The target is the peptidyl-prolyl cis-trans isomerase from Hamiltosporidium, possibly shown here as a single domain.

Target sequence: MWIRKKSRKYNKYYFYNEDTGESIWKHPKTNFKIYHILIKHENSRKPNNDYTYEMAVEKINEIINILEENRNILDFLSFFMKIAEENSMCSSFKRGGYLGTICKNEMLKEFEDVALSLGEDEFKGPVSTDSGLHIIYRSNNN

Starting binder sequence: SRRALERDKRRGIKILVDLAVAMKRIRRRGLPQELLERAEALHRFVQEEGYASMSLREKRAVRAEYRRLMREYRRAARAHARAVARASA

Predicted complex (target, then binder):
């Protein structure tokens, strides 16, 4: 698995492969293709004052239930992405919630632990971070 | 063509998302049961057939019913919101 490390000599991040020992500067492609939906609230780091915490919990739980009830549609990834486009308060909404592939030591701990625990085509939520409430989805690789 | 197929796939997904959201909210708010049954039937049909795979006639019928359903749903949802607001005043 790839892990982000900091070079003291160059004061910048690089990526180390724990399996091969390879080090590279450019962000690698991993099997963790991660999407998310973010619902902000009044207590988020960049707040949404229209949402109390409780309203955000209600909103994200409604979305989770919709995703669960529609889990078996043929193109679930596109379904998830459309929900993200219409509901997510993160700028990634423009990409259907896509965050790219992830490595260890890149994301907020709470988010990353859940994201790296996901099997292919699996989602989990709600996950709380300083940014708000998340649903986190790992697409299949093919 | 490839562009037409992709457009139809996006349309099918939009219909499924909108119906899924509407069905959830109709149930939660106790909106008319007939509206729920129509939404469920259309959602099931689109999910099972795949919108992009439908004939032109089927696509037109699905879009027509989808538009009617969503219009009726939004009207019912607004009426519900007004009733809740009056009860809170």
């Amino acid at each position: 698995m790839w892990i982000r490390k900091k070079s003291r000599k160059y004061n910048k991040y690089y990526f180390y492969n724990e399996d091969t020992g390879e080090s590279i500067w450019k962000h690698p492609k991993t099997n963790f293709k991660i999407y998310h939906i973010l619902i902000k609230h009044e207590n988020s780091r960049k707040p949404n004052n229209d949402y109390t915490y409780e309203m955000a919990v209600e909103k994200i739980n409604e979305i989770i239930n919709i995703l669960e009830e529609n889990r078996n549609i043929l193109d679930f990834l596109s379904f998830f992405m459309k929900i993200a486009e219409e509901n997510s308060m993160c700028s990634s909404f423009k990409r259907g919630g896509y965050l790219g592939t992830i490595c260890k030591n890149e994301m907020l701990k709470e988010f990353e632990d859940v994201a790296l625990s996901l099997g292919e085509d699996e989602f989990k939520g709600p996950v709380s971070t300083d940014s708000g409430l998340h649903i986190i989805y790992r697409s299949n690789n093919n | 063509s490839r562009r037409a197929l992709e457009r139809d796939k996006r349309r099918g997904i939009k219909i499924l998302v909108d119906l899924a959201v509407a069905m959830k909210r109709i149930r939660r708010r106790g909106l008319p049961q007939e509206l729920l049954e129509r939404a469920e039937a259309l959602h099931r049909f689109v999910q099972e057939e795949g919108y992009a795979s439908m004939s032109l006639r089927e696509k037109r019928a699905v879009r027509a019913e989808y538009r009617r359903l969503m219009r009726e749903y939004r009207r019912a949802a607004r009426a519900h919101a007004r009733a809740v607001a009056r009860a809170s005043a």

All structures and binding effects described below, good or bad, come from a structure prediction model; none was measured in a laboratory.

With the starting design as the template, the first candidate carried one change in helix 1 of the binder, K14L. Its predicted affinity was far lower, so K14 stayed. In the template, the K14 side chain packed against target K82 and formed a salt bridge with target E86. The model gave no reliable placement for L14. A likely factor is charge: leucine is greasy and cannot pair with the acidic E86.

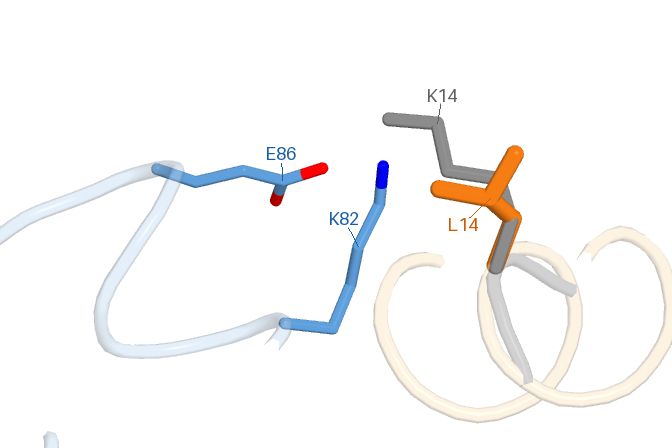
K14L laid onto the earlier design's pose, with the old side chain in gray, the new one in orange and target residues K82 and E86 in blue. Here and below, any dashes link polar atoms that lie close in one sampled model; the text goes by what most predictions agree on, which may be fewer bonds.

The next candidate put an acid at the same position: K14D. It ranked lower than the template in predicted affinity, and K14 was kept again. D14 formed a salt bridge with target K82, but the pairing with target E86 was gone, and the binder's V21 no longer packed on target I66. The swap probably cost more than it gained because an acid gives up the attraction to E86.

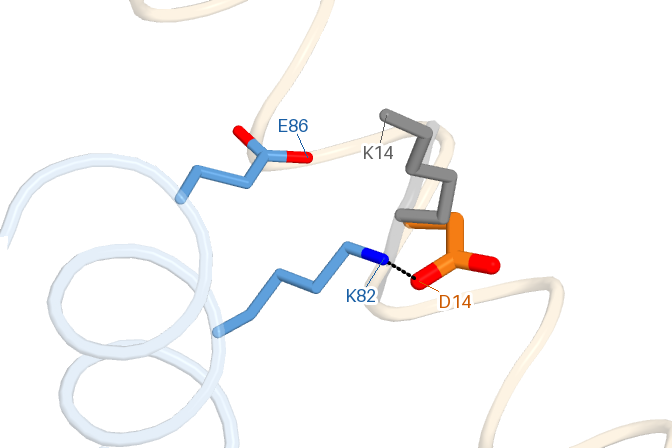
K14D, shown with target residues K82 and E86.

Attention then moved along helix 1 to D18, with the change D18T. Predicted affinity came out lower, and the template was unchanged. D18 sat close to target E86, two like charges that should repel, while T18 made no steady contact with the target. Removing that clash might have been expected to help, so the contacts do not explain the loss.

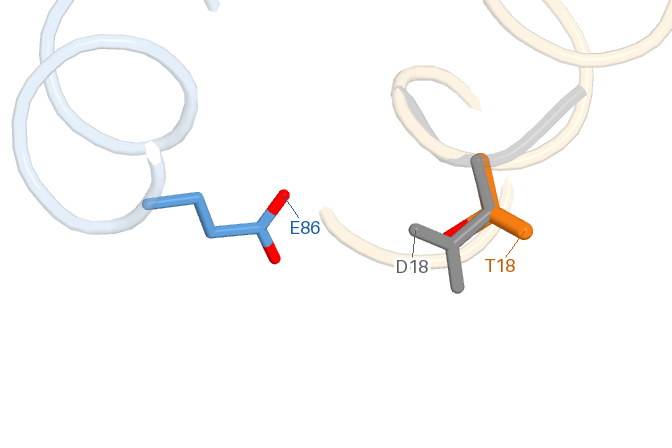
D18T, shown with target residue E86.

D18S tested a smaller polar side chain at the same site. This candidate also ranked below the template in predicted affinity, and D18 remained. Like threonine, S18 had no steady target contact, and the unfavorable closeness to target E86 was relieved without benefit. The contacts again leave the result unexplained; aspartate may matter for something other than direct contact, such as the binder's own stability.

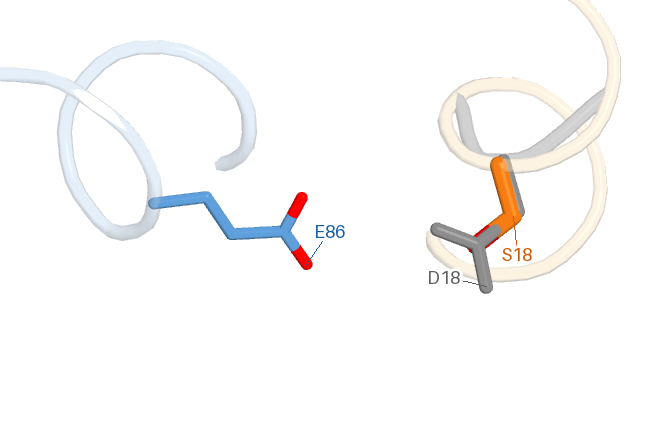
D18S, shown with target residue E86.

Three changes in helix 1 came together in the next candidate: K14R, L16Y and A20M. Its predicted affinity was far lower, and none was carried forward. In the template, K14 held target K82 and E86, while L16 and A20 both packed on target F79. The model could not settle on a pose for the variant. Added bulk beside F79 may have been hard to fit, but the shared loss cannot be assigned to any one change.

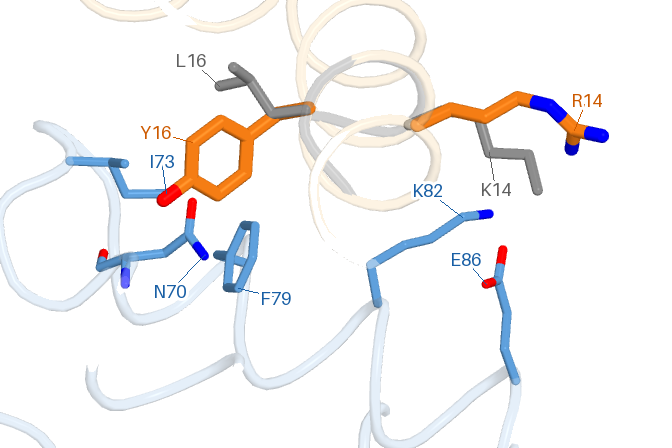
K14R and L16Y laid onto the earlier design's pose, with target residues N70, I73, F79, K82 and E86.

Another triple followed, K14N, L16V and V17E. It ranked far lower in predicted affinity, leaving the template as it was. Besides the K14 and L16 contacts already described, it altered V17, which packed on target F79, K82 and I83. No dependable pose emerged. Placing a charged glutamate against the greasy F79 and I83 is a plausible source of trouble, though the three changes were not separated.

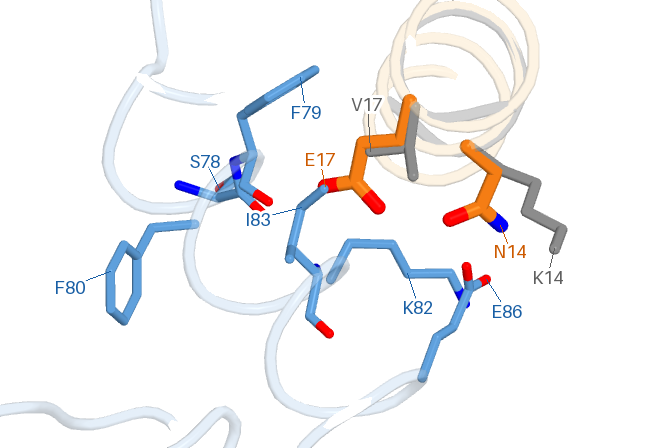
V17E and K14N laid onto the earlier design's pose, with target residues S78, F79, F80, K82, I83 and E86.

V17 was then changed alone, to a slightly larger greasy residue: V17I. Predicted affinity was far lower, and valine was retained. The template's V17 touched target F79, K82 and I83; for I17 the model offered no trustworthy arrangement. Since isoleucine keeps the greasy character, the likely issue is size, with little room for one more carbon.

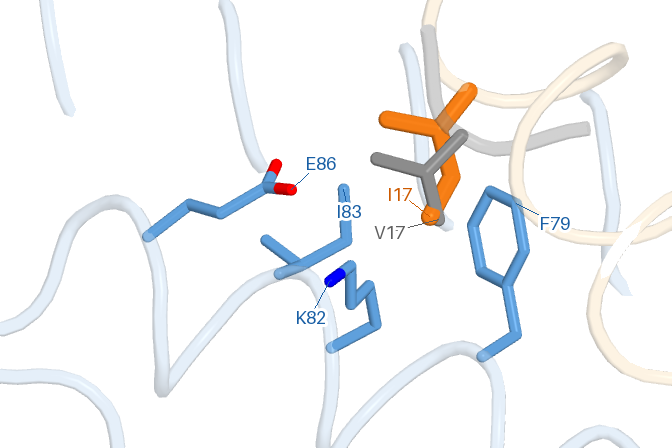
V17I, shown with target residues F79, K82, I83 and E86.

The next candidate combined L16D, A20Q and R25N, all in helix 1. It ranked far below the template in predicted affinity and was dropped. L16 and A20 had packed on target F79, and R25 had packed on target E62 and formed a salt bridge with it, despite lying near the like-charged target K59. The variant's interface was not predicted with confidence. The set replaced greasy contacts with polar groups and removed a positive charge, either of which could have hurt.

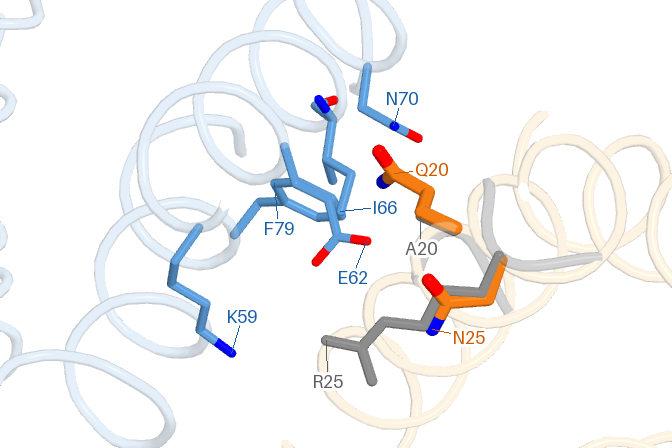
R25N and A20Q laid onto the earlier design's pose, with target residues K59, E62, I66, N70 and F79.

K14Q, A20I and K24Y were tried together next. The candidate's predicted affinity was far lower, and all three positions reverted. K24 had packed on target I66 and formed a salt bridge with target E69, while K14 and A20 had the roles already given. The variant's pose was uncertain. Two positive charges were lost at once and A20 grew larger, so the result does not show whether tyrosine itself suits position 24.

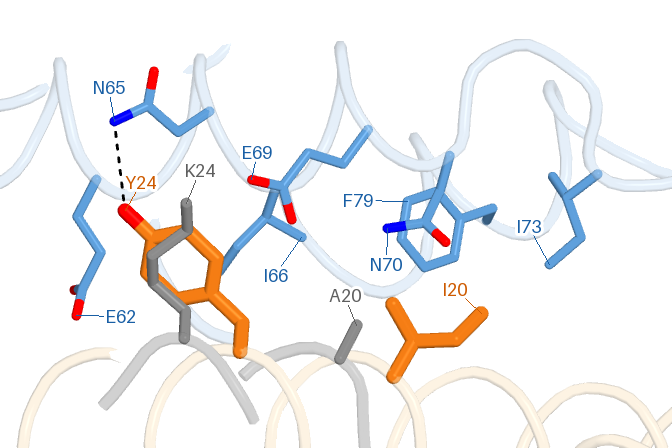
K24Y and A20I, shown with target residues E62, N65, I66, E69, N70, I73 and F79.

A single change in helix 2, F45K, came next. This candidate ranked higher than the template in predicted affinity, and K45 was carried forward into a new template. Neither F45 nor K45 made steady contact with the target, so the contacts do not explain the gain. One possibility is that a charged lysine is more at ease than a greasy phenylalanine at a position facing water.

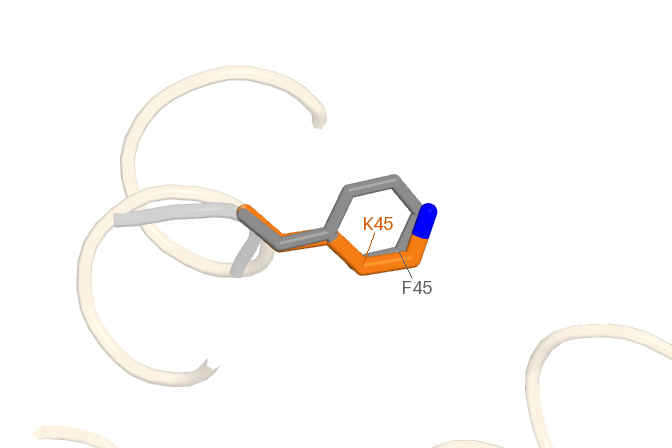
F45K, with no target residue close enough to be drawn.

On that template, the next candidate brought together K14P, A20M and R28E in helix 1. Predicted affinity was far lower, and K45 remained the only accepted change. In the template, R28 formed a salt bridge with target E62, alongside the K14 and A20 contacts. The model found no convincing pose for the variant. Proline tends to disrupt helices, and R28E sets an acid against an acid, so there were at least two plausible causes and no way to divide the blame.

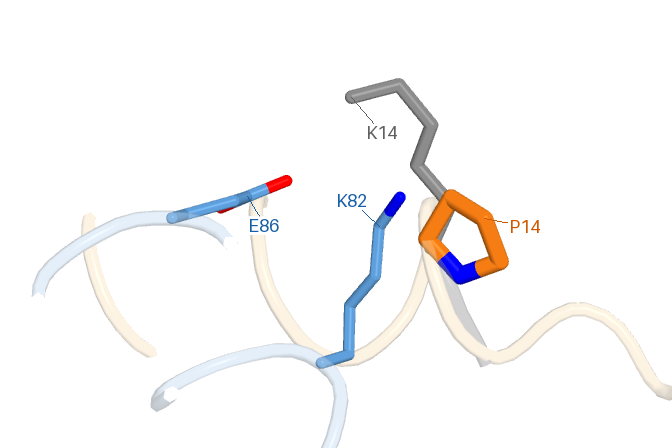
K14P laid onto the earlier design's pose, with target residues K82 and E86.

V21Y, R27I and H43F were combined next, the last of them in helix 2. The candidate ranked far lower in predicted affinity, and the template stood. V21 had packed on target I66, R27 had formed a salt bridge with target E69, and H43 had made an H-bond to target N70. None of the replacements was placed reliably. The greasy I27 could not keep the charge pairing with E69, and Y21 is much bulkier than valine, but the individual effects remain unknown.

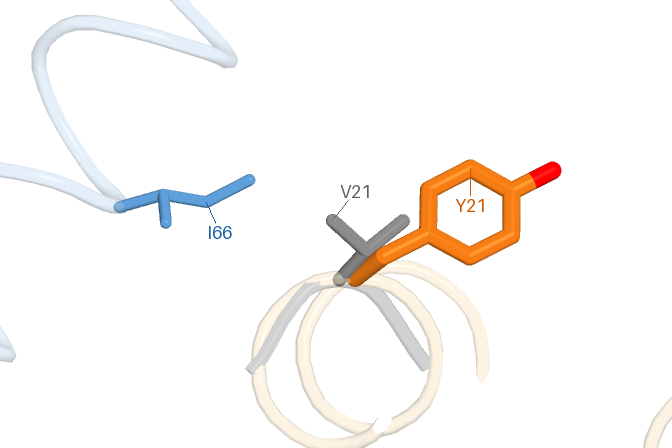
V21Y laid onto the earlier design's pose, with target residue I66.

L16F then tested a larger greasy side chain on its own. Predicted affinity was far lower than the template's, and L16 was kept. There, L16 packed on target I73 and F79, whereas F16 had no well-defined pose. Because phenylalanine is also greasy, its size and flat ring shape are the more likely problem.

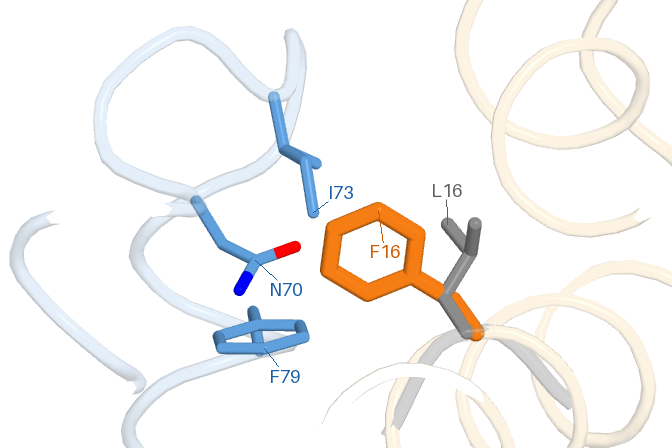
L16F laid onto the earlier design's pose, with target residues N70, I73 and F79.

The next candidate carried K14N, D18N and R28K. It ranked lower in predicted affinity, and the template did not change. N14 still packed on target K82 and formed an H-bond to it, but the salt bridge with target E86 was lost. N18 made only slight contact with E86, K28 paired with target E58 instead of E62, and V21 lost its packing on I66. Losing the K14 charge probably contributed, though the changes came as a group.

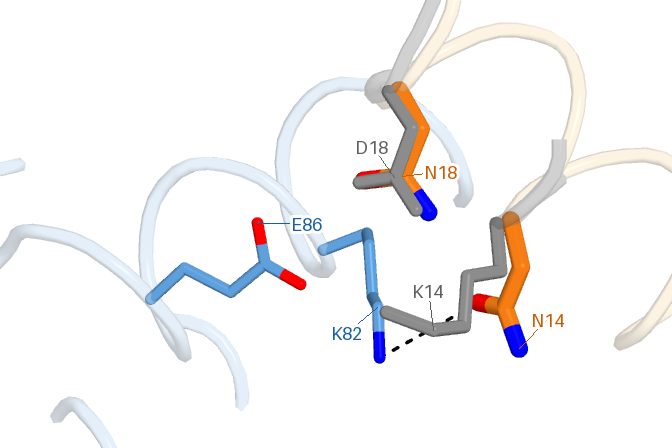
K14N and D18N, shown with target residues K82 and E86.

I13D changed a greasy residue near the start of helix 1 to an acid. Its predicted affinity was far lower, so I13 stayed in the template. I13 had packed on target S78 and K82; D13 could not be placed with confidence. Although an acid might in principle pair with K82, the loss of greasy bulk seems to have mattered more.

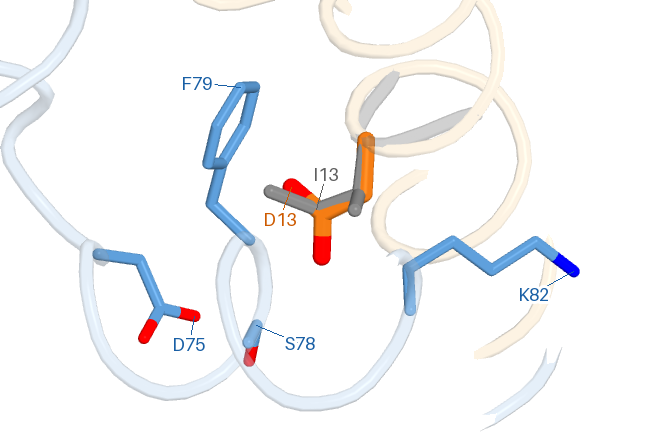
I13D laid onto the earlier design's pose, with target residues D75, S78, F79 and K82.

K24Y returned in the next candidate, now with R29L and H43F. This one ranked higher than the template in predicted affinity, and all three changes joined K45 in the new template. Y24 gave up the salt bridge with target E69 but packed on target E62, N65 and I66 and formed an H-bond to N65. L29, like R29, had no steady target contact. F43 replaced an H-bond to target N70 with slight contact to N70 and I73. L16 lost its packing on F79, while K14 was no longer uncomfortably close to K82. The broad aromatic face of Y24 may account for part of the gain, but the three changes were not isolated.

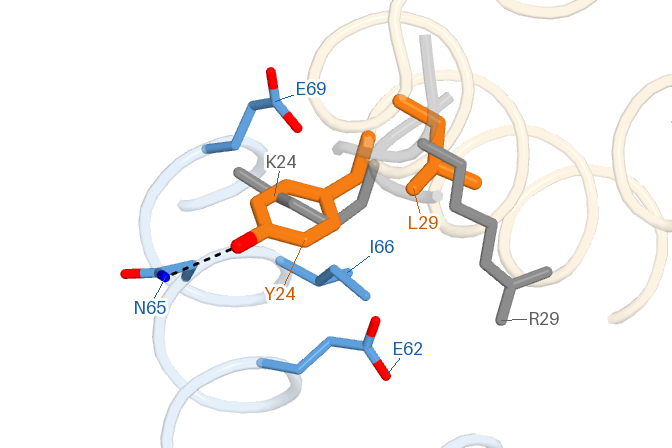
K24Y and R29L, shown with target residues E62, N65, I66 and E69.

L16Y, F43A and Q47R were then tried on the updated template. Predicted affinity was far lower, and all three were rejected. Before the changes, L16 and Q47 both packed on target I73, and F43 lightly touched N70 and I73. The variant had no reliable pose. Tyrosine's extra size at position 16 is a reasonable suspect, but the contributions of A43 and R47 cannot be told apart from it.

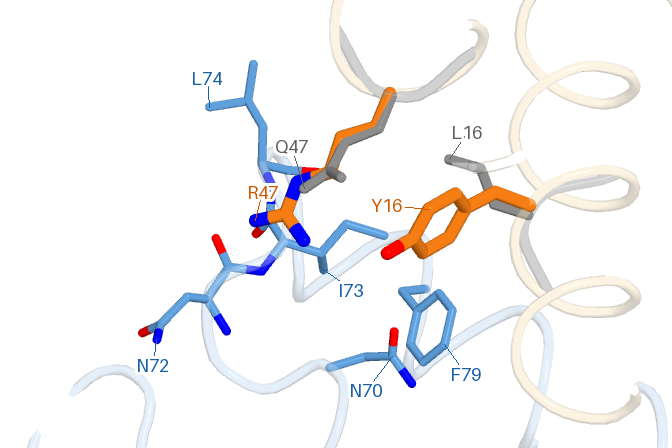
L16Y and Q47R laid onto the earlier design's pose, with target residues N70, N72, I73, L74 and F79.

The overall best was therefore the design carrying F45K, K24Y, R29L and H43F. Its predicted affinity was far higher than that of the starting design, and its interface was predicted with confidence.

Final binder sequence: SRRALERDKRRGIKILVDLAVAMYRIRRLGLPQELLERAEALFRKVQEEGYASMSLREKRAVRAEYRRLMREYRRAARAHARAVARASA

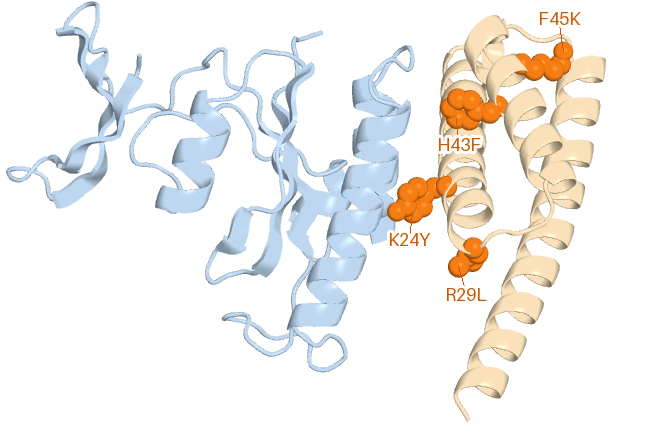
The whole final complex, with the target in pale blue, the binder in pale orange and the side chains that differ from the start as orange spheres.

For this target, the predictions favor a binder whose helix 1 carries most of the interface, combining close-fitting greasy residues with well-placed positive charges. At position 13 they favor greasy isoleucine over an acid. At 16 and 17 they favor leucine and valine: the single changes L16F and V17I both did badly, so even greasy enlargements look risky. A20 is best left small, with the caution that its larger replacements were tested only in groups.

At position 14, the predictions favor lysine, which can pair with target E86; leucine and aspartate each fared worse alone, and no group containing another residue there did better. Arginines at 25, 27 and 28 offer positive charge to target E62 and E69, and are sensible to keep, although their replacements were never tested alone. D18 also deserves keeping, even though its closeness to E86 looks unfavorable.

Position 24 can take tyrosine, which reaches target E62, N65 and I66, provided the surrounding contacts are intact; its benefit was seen only alongside R29L and H43F. In helix 2, V21's neighbor across the interface, target I66, is not the concern; there Q47 packs on target I73 and is reasonable to retain. Finally, F45K shows that a position without target contact can still shift the prediction, so such sites are worth testing too.